# Designing a minibinder for a Vibrionaceae PRD domain

This site, on a PRD domain-containing protein from Vibrionaceae, poses a mixed chemical problem. Its largely helical surface sets hydrophobic side chains among acidic and neutral polar ones, and a binder must cover the former without stranding the latter away from water. The candidate is a helical minibinder of 82 residues. All structures and changes in binding described here come from computation, not experiment.

Target sequence: MISQVAHDGTVKAVDLLVSEWQLDTSTEQLQMAMTHLARATDRILSDQPITQGLDEDILAEIISDDDFPVIQATNRQILGGFGIEQAPDAENTFFLSNLFSLYCAK

Starting binder: MSERERERERERKRKRKLLMRIKLETIKEDYSGNPELYSVAEIALEALEKDEEEAFRELVRLYKNSISSRIYRILLDIFEEN

This is the structural model for those sequences.
């Protein structure tokens, strides 16, 4: 079970991604990414974040991509819907990588 | 095929490999509480990074019943084949 805050924030994230990135809500990729978002934000809000993030070389490739500014801005907007101003570093690396993958697939 | 077309194809392959590495890292994180499945994901990631496609596919098939059908299907698609 996920919290009401995580549920509500995830609904907002889906609405944002559908409207701005025109993603198909029936795809497994979007459903898995949103499930991860809901569970990860619940961990953050219960003060139990993961400690090991995405591999540094993979993260560096994402950060250096021309699309990264859009990814970073969208990430901040989505996390704001959960009341999260600063995600723990390890959790944030997976938020960014999931959004990057969705953006590349749109 | 022109050099420009070969360059675009190399870029597409590099980006596709990056996306699959991301998927494997995410799966590895999801299995962090299960040492056996975590190790499967690590070995699969190493096979992908070394371009050992057949070894990767065989590993995934051996663990088919230990992972969800959704994750199994995603792993099989890593090299553009189902």
């Amino acid at each position: 079970m996920i919290s009401q805050v995580a549920h509500d924030g995830t609904v907002k994230a889906v609405d944002l991604l559908v409207s701005e990135w025109q993603l198909d809500t029936s795809t497994e990729q979007l459903q898995m990414a949103m499930t991860h978002l809901a569970r990860a934000t619940d961990r953050i809000l219960s003060d139990q974040p993961i400690t090991q993030g995405l591999d540094e070389d993979i993260l560096a490739e994402i950060i250096s991509d021309d699309d990264f500014p859009v990814i970073q801005a969208t990430n901040r907007q989505i996390l704001g819907g959960f009341g999260i101003e600063q995600a723990p570093d390890a959790e944030n690396t997976f938020f960014l990588s999931n959004l990057f993958s969705l953006y590349c697939a749109k | 095929m022109s050099e420009r077309e070969r360059e675009r194809e190399r870029e597409r392959k590099r980006k596709r490999k990056l996306l699959m590495r991301i998927k494997l890292e995410t799966i590895k994180e999801d299995y962090s509480g299960n040492p056996e499945l975590y190790s499967v994901a690590e070995i699969a990631l190493e096979a992908l990074e070394k371009d050992e496609e057949e070894a990767f596919r065989e590993l995934v098939r051996l663990y088919k019943n230990s992972i969800s059908s959704r994750i199994y299907r995603i792993l099989l698609d890593i090299f553009e084949e189902n």

Every swap is in the binder, and each trial is compared with the parent, the best design up to that point.

## Trial 1

Binder R21, in helix 1, lies against the target's I58 and forms a salt bridge with its E61. What does R21N do?

The swap is computed to be unfavorable. No reliable bound pose emerges, but asparagine is short and neutral, so it probably gives up both the charge pairing and the reach to I58.

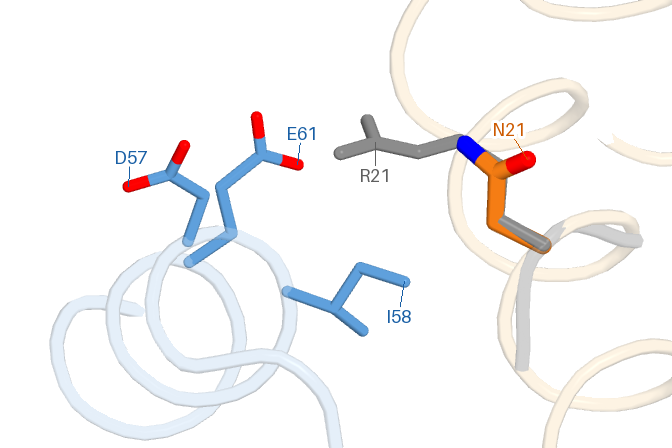
R21N near target D57, I58 and E61, with the old side chain gray, the new one orange and target residues blue. In every panel, a dashed line is a polar contact in that particular model; the text follows the consensus of the predictions, so the two can differ.

## Trial 2

Binder I22, also in helix 1, nestles among target I58, I62, S97 and F100. How does I22L fare?

It is computed to be unfavorable, and the binder's placement becomes uncertain. Leucine matches isoleucine in size but branches farther from the backbone, which suggests that shape matters here as well as hydrophobicity.

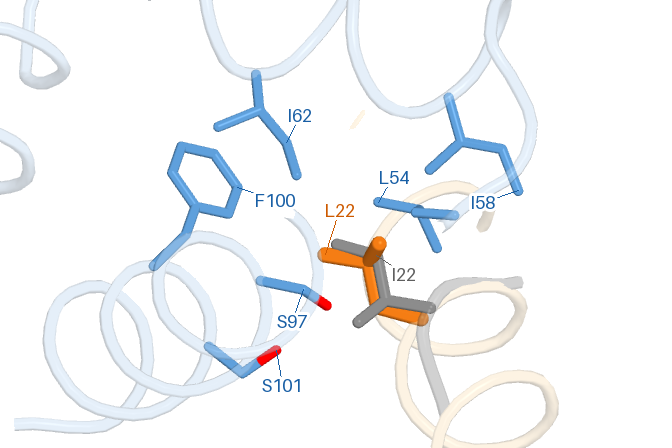
I22L with target L54, I58, I62, S97, F100 and S101.

## Trial 3

Binder K15 and R21 form salt bridges from helix 1 to target D65 and E61, respectively. What follows from K15L/R21Q?

The pair is computed to be strongly unfavorable. There is no trustworthy pose to inspect. Removing two positive charges facing an acidic patch is a plausible cause, though the blame cannot be divided between the swaps.

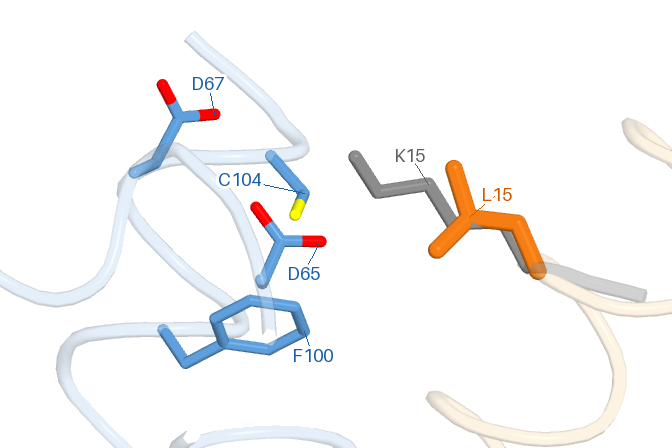
K15L near target D65, D67, F100 and C104, with the variant laid onto the parent's pose.

## Trial 4

In helix 1, binder L18 touches target I58, E61 and F100. What is the effect of L18A?

The computed effect is strongly unfavorable. The new contacts cannot be established, but alanine's lone methyl group would likely leave a gap where leucine covers hydrophobic surface.

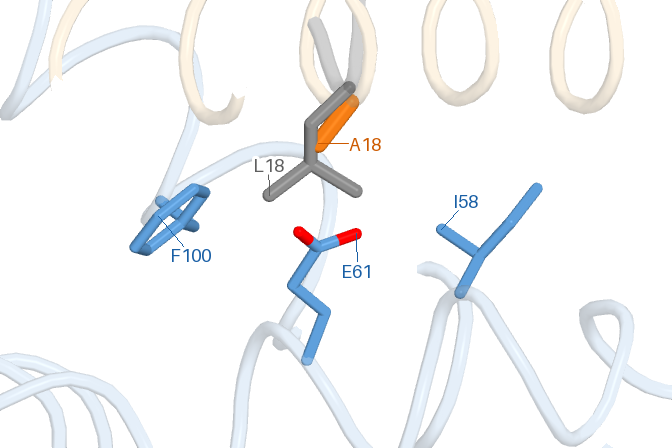
L18A with target I58, E61 and F100.

## Trial 5

How does L18M compare with the parent, whose leucine meets target I58, E61 and F100?

Methionine is computed to be unfavorable, though less so than alanine, and again the pose is unsettled. It restores nonpolar bulk, but its flexible, unbranched chain may fill this space less well than leucine.

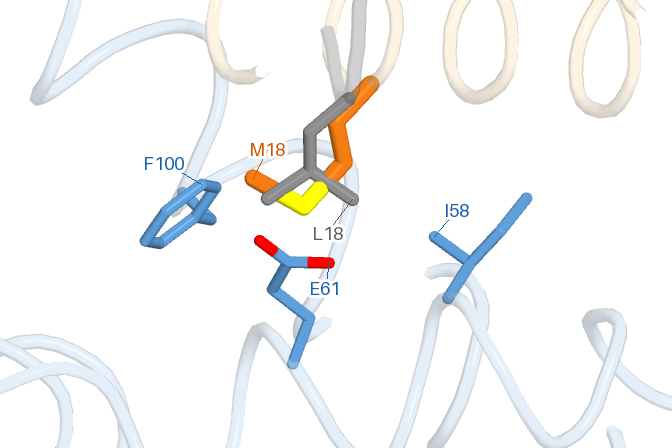
L18M beside target I58, E61 and F100.

## Trial 6

I22F puts an aromatic ring where the binder's isoleucine contacts target I58, I62, S97 and F100. What happens?

The change is computed to be strongly unfavorable. Without a dependable pose the cause is an inference: a pocket that disfavors even leucine probably has little room for a large, rigid ring.

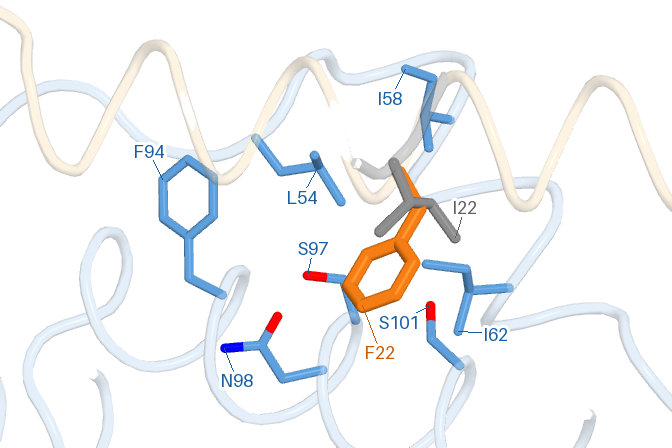
I22F near target I58, I62, F94 and S97, with the variant laid onto the parent's pose.

## Trial 7

Over in helix 4, binder I74 rests against target M32. What does the smaller, more polar side chain of I74T bring?

The swap is computed to be neutral, so the parent stays. Threonine makes no lasting contact with the target, suggesting that this touch on M32 contributes little.

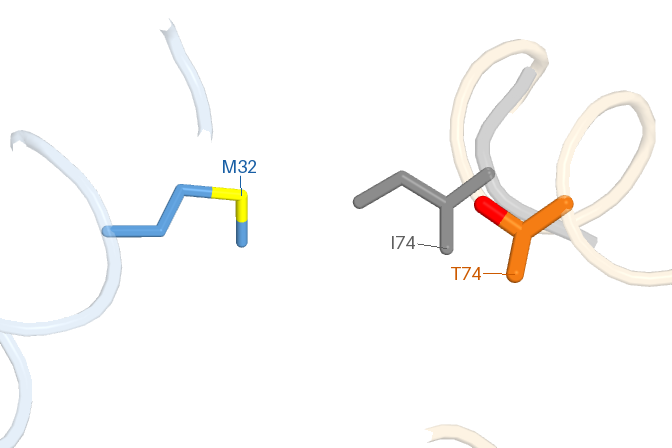
I74T and target M32.

## Trial 8

L18K places a positive charge where the binder's leucine adjoins target I58, F100 and acidic E61. What is the result?

Lysine is computed to be strongly unfavorable, with no well-defined pose. Any attraction to E61 is probably outweighed by the cost of putting a charge against hydrophobic side chains. All three replacements point to a need for leucine's nonpolar bulk and shape.

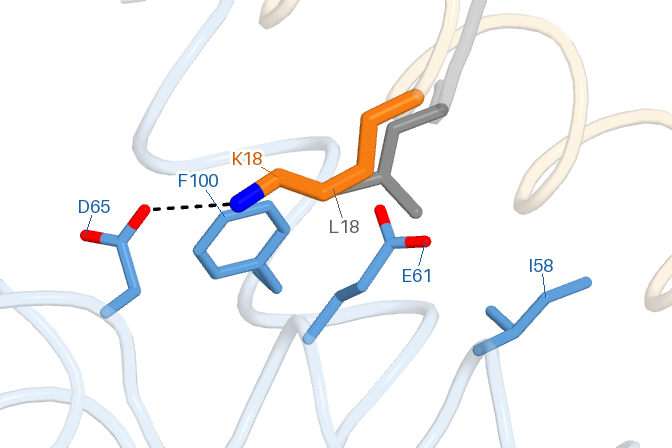
L18K with target I58, E61, D65 and F100.

## Trial 9

What happens when I22M offers a flexible side chain to the pocket of target I58, I62, S97 and F100, in place of isoleucine?

This is computed to be unfavorable, and the docking is unresolved. Like leucine and phenylalanine, methionine lacks a branch at the beta carbon, so the pocket seems to prefer isoleucine's compact form.

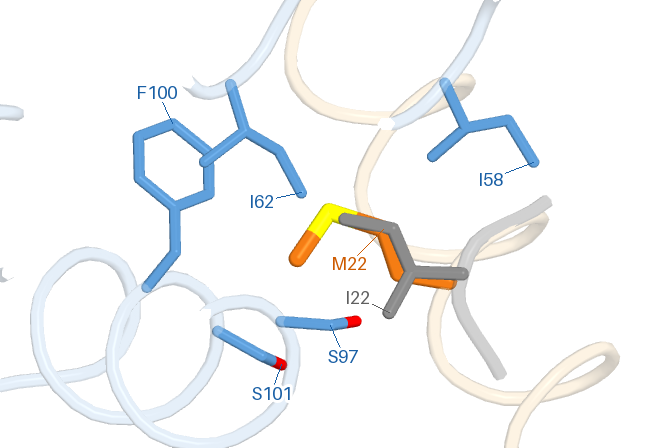
I22M among target I58, I62, S97, F100 and S101.

## Trial 10

Neither binder L37 in helix 2 nor D77 in helix 4 keeps up a contact with the target. How does L37V/D77A turn out?

Together the swaps are computed to be favorable, and both enter the new parent. Neither new residue touches the target consistently, so contacts do not explain the gain. Alanine suits a helix better than aspartate and might steady helix 4, but neither swap is tested alone.

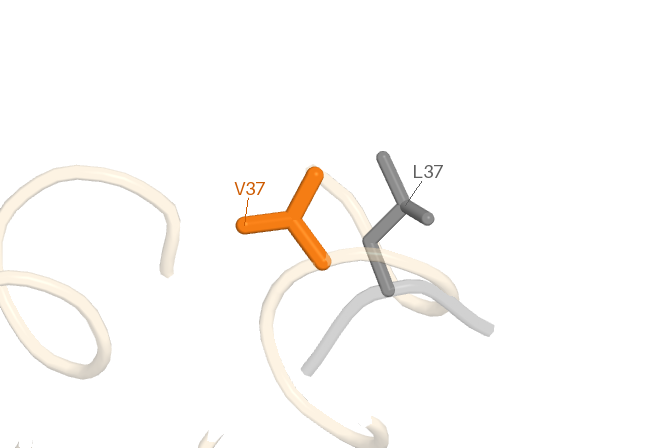
L37V, with the old binder laid onto the new pose and no target residue close enough to draw.

## Trial 11

Binder K15 pairs with target D65. What comes of K15R?

Computed binding is essentially unchanged, and lysine stays. Arginine keeps the salt bridge, while binder I27 gains a contact with target M32. Either positive side chain appears to serve.

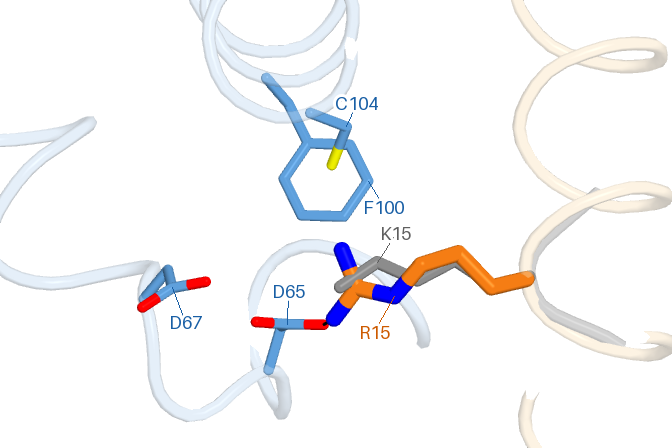
K15R with target D65, D67, F100 and C104.

## Trial 12

Binder E25, in helix 1, lies along target L54 and I58. What does the nonpolar swap E25M do?

It is computed to be neutral and is not kept. Methionine retains only the L54 contact. Binder R21 trades its salt bridge to target E61 for one to D57, while binder K15 and T26 reach target C104 and H36, respectively. These gains and losses may simply cancel.

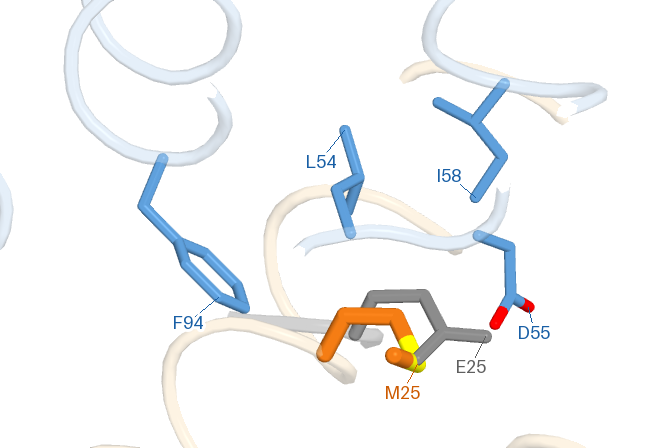
E25M near target L54, D55, I58 and F94.

## Trial 13

In the current parent, L19 of helix 1 contacts target F100 and C104. How does L19V fare?

Valine is computed to be strongly favorable and is carried forward. It meets target S101 and C104, leaving F100. Elsewhere, binder T26 gains a contact with target H36, A77 with target E28, and E81 with target T27. The shorter side chain may let the binder settle closer, engaging both helix 1 and helix 4 more fully.

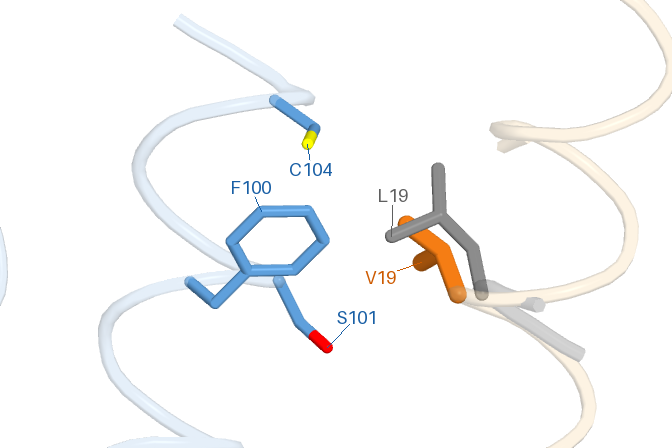
L19V with target F100, S101 and C104.

## Trial 14

Binder K23, in helix 1, leans on target Q29. What follows from K23Q?

This swap is computed to be favorable and joins the parent. Glutamine stays against Q29, hydrogen-bonds to it and also touches target M32, while binder N82 adds another hydrogen bond to Q29. A neutral amide, able to both donate and accept hydrogen bonds, probably suits this uncharged spot better than lysine.

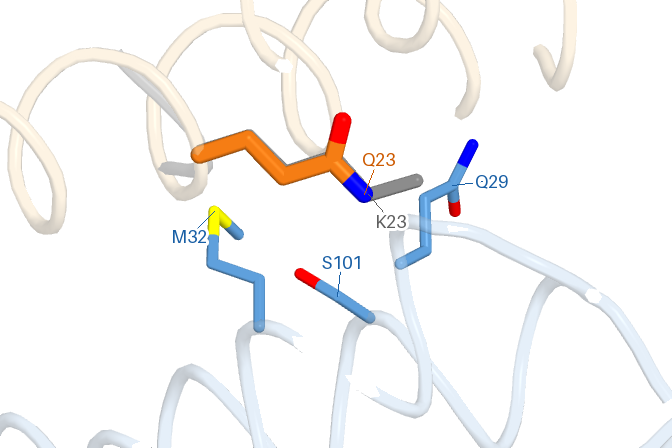
K23Q with target Q29, M32 and S101.

## Trial 15

Binder R70, in helix 4, now forms a salt bridge with target E28. What is the effect of R70N?

The computed effect is neutral, and arginine stays. Asparagine has no stable target contact, and the bridge from binder R14 to target D65 also disappears. Both pairs may be exposed enough for water to compensate for their loss.

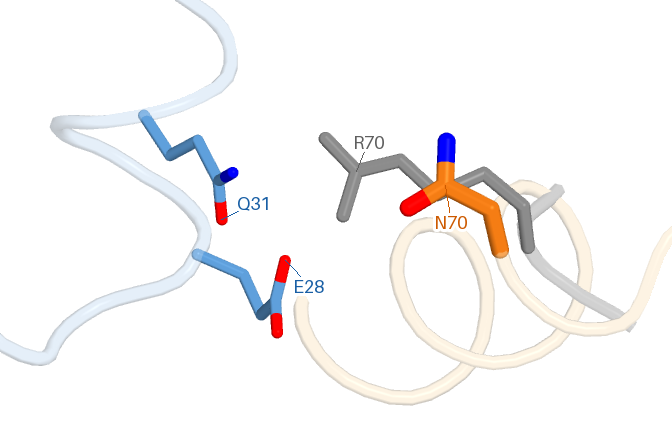
R70N near target E28 and Q31.

## Trial 16

Binder E29, in helix 1, sits against target I50 and F94. What does E29V make of these hydrophobic neighbors?

The swap is computed to be neutral and is not adopted. Valine keeps both contacts and adds target H36, but binder R14 loses its bridge to target D65, and binder E25 slips off target I58. The local gain may be offset by these losses.

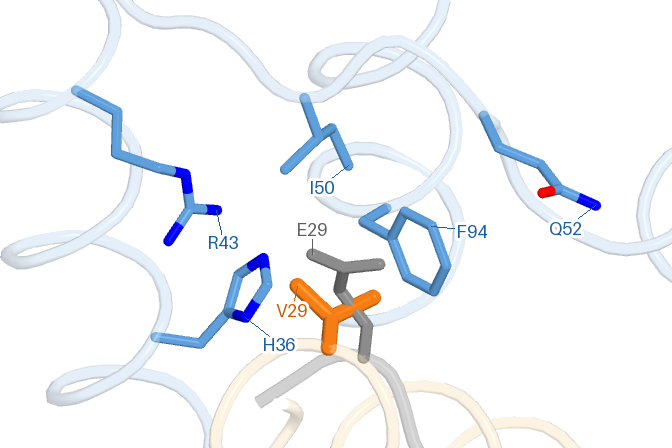
E29V with target H36, R43, I50, Q52 and F94.

## The resulting design

The best design is the parent from trial 14, carrying L19V/K23Q/L37V/D77A. Its predicted binding is far better than the starting design's, and its interface is modelled with confidence.

Final binder: MSERERERERERKRKRKLVMRIQLETIKEDYSGNPEVYSVAEIALEALEKDEEEAFRELVRLYKNSISSRIYRILLAIFEEN

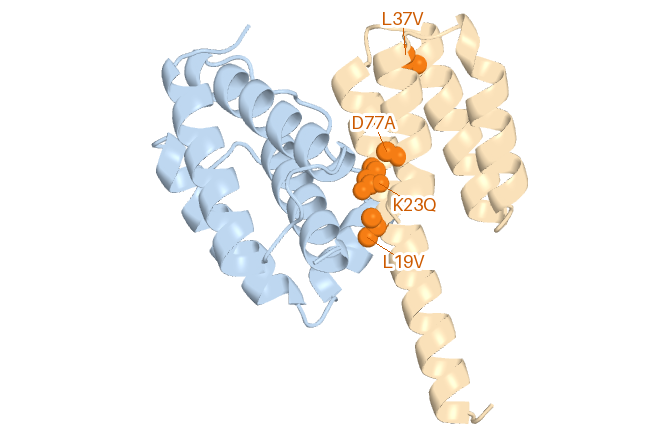
The whole final complex, with the target pale blue, the binder pale orange and side chains that differ from the start as orange spheres.

## What this target wants

The predictions favor an interface carried by helix 1, with binder L18 and I22 fitted against the target's hydrophobic patch around I58, I62 and F100. Next to them, they favor a compact valine at binder position 19, facing target S101 and C104, and a glutamine at 23 to hydrogen-bond with target Q29.

Positive side chains suit the target's acidic E61, D65 and D67: arginine at binder position 21, and lysine or arginine at 15. Binder V37 and A77 are favored as a pair, for uncertain reasons. Positions 25, 29, 70 and 74 each tolerate the one swap tried, without predicted gain.

The predictions argue against shrinking, unbranching or charging binder L18, reshaping or enlarging binder I22 even with other hydrophobic residues, and replacing binder R21 with a short neutral side chain.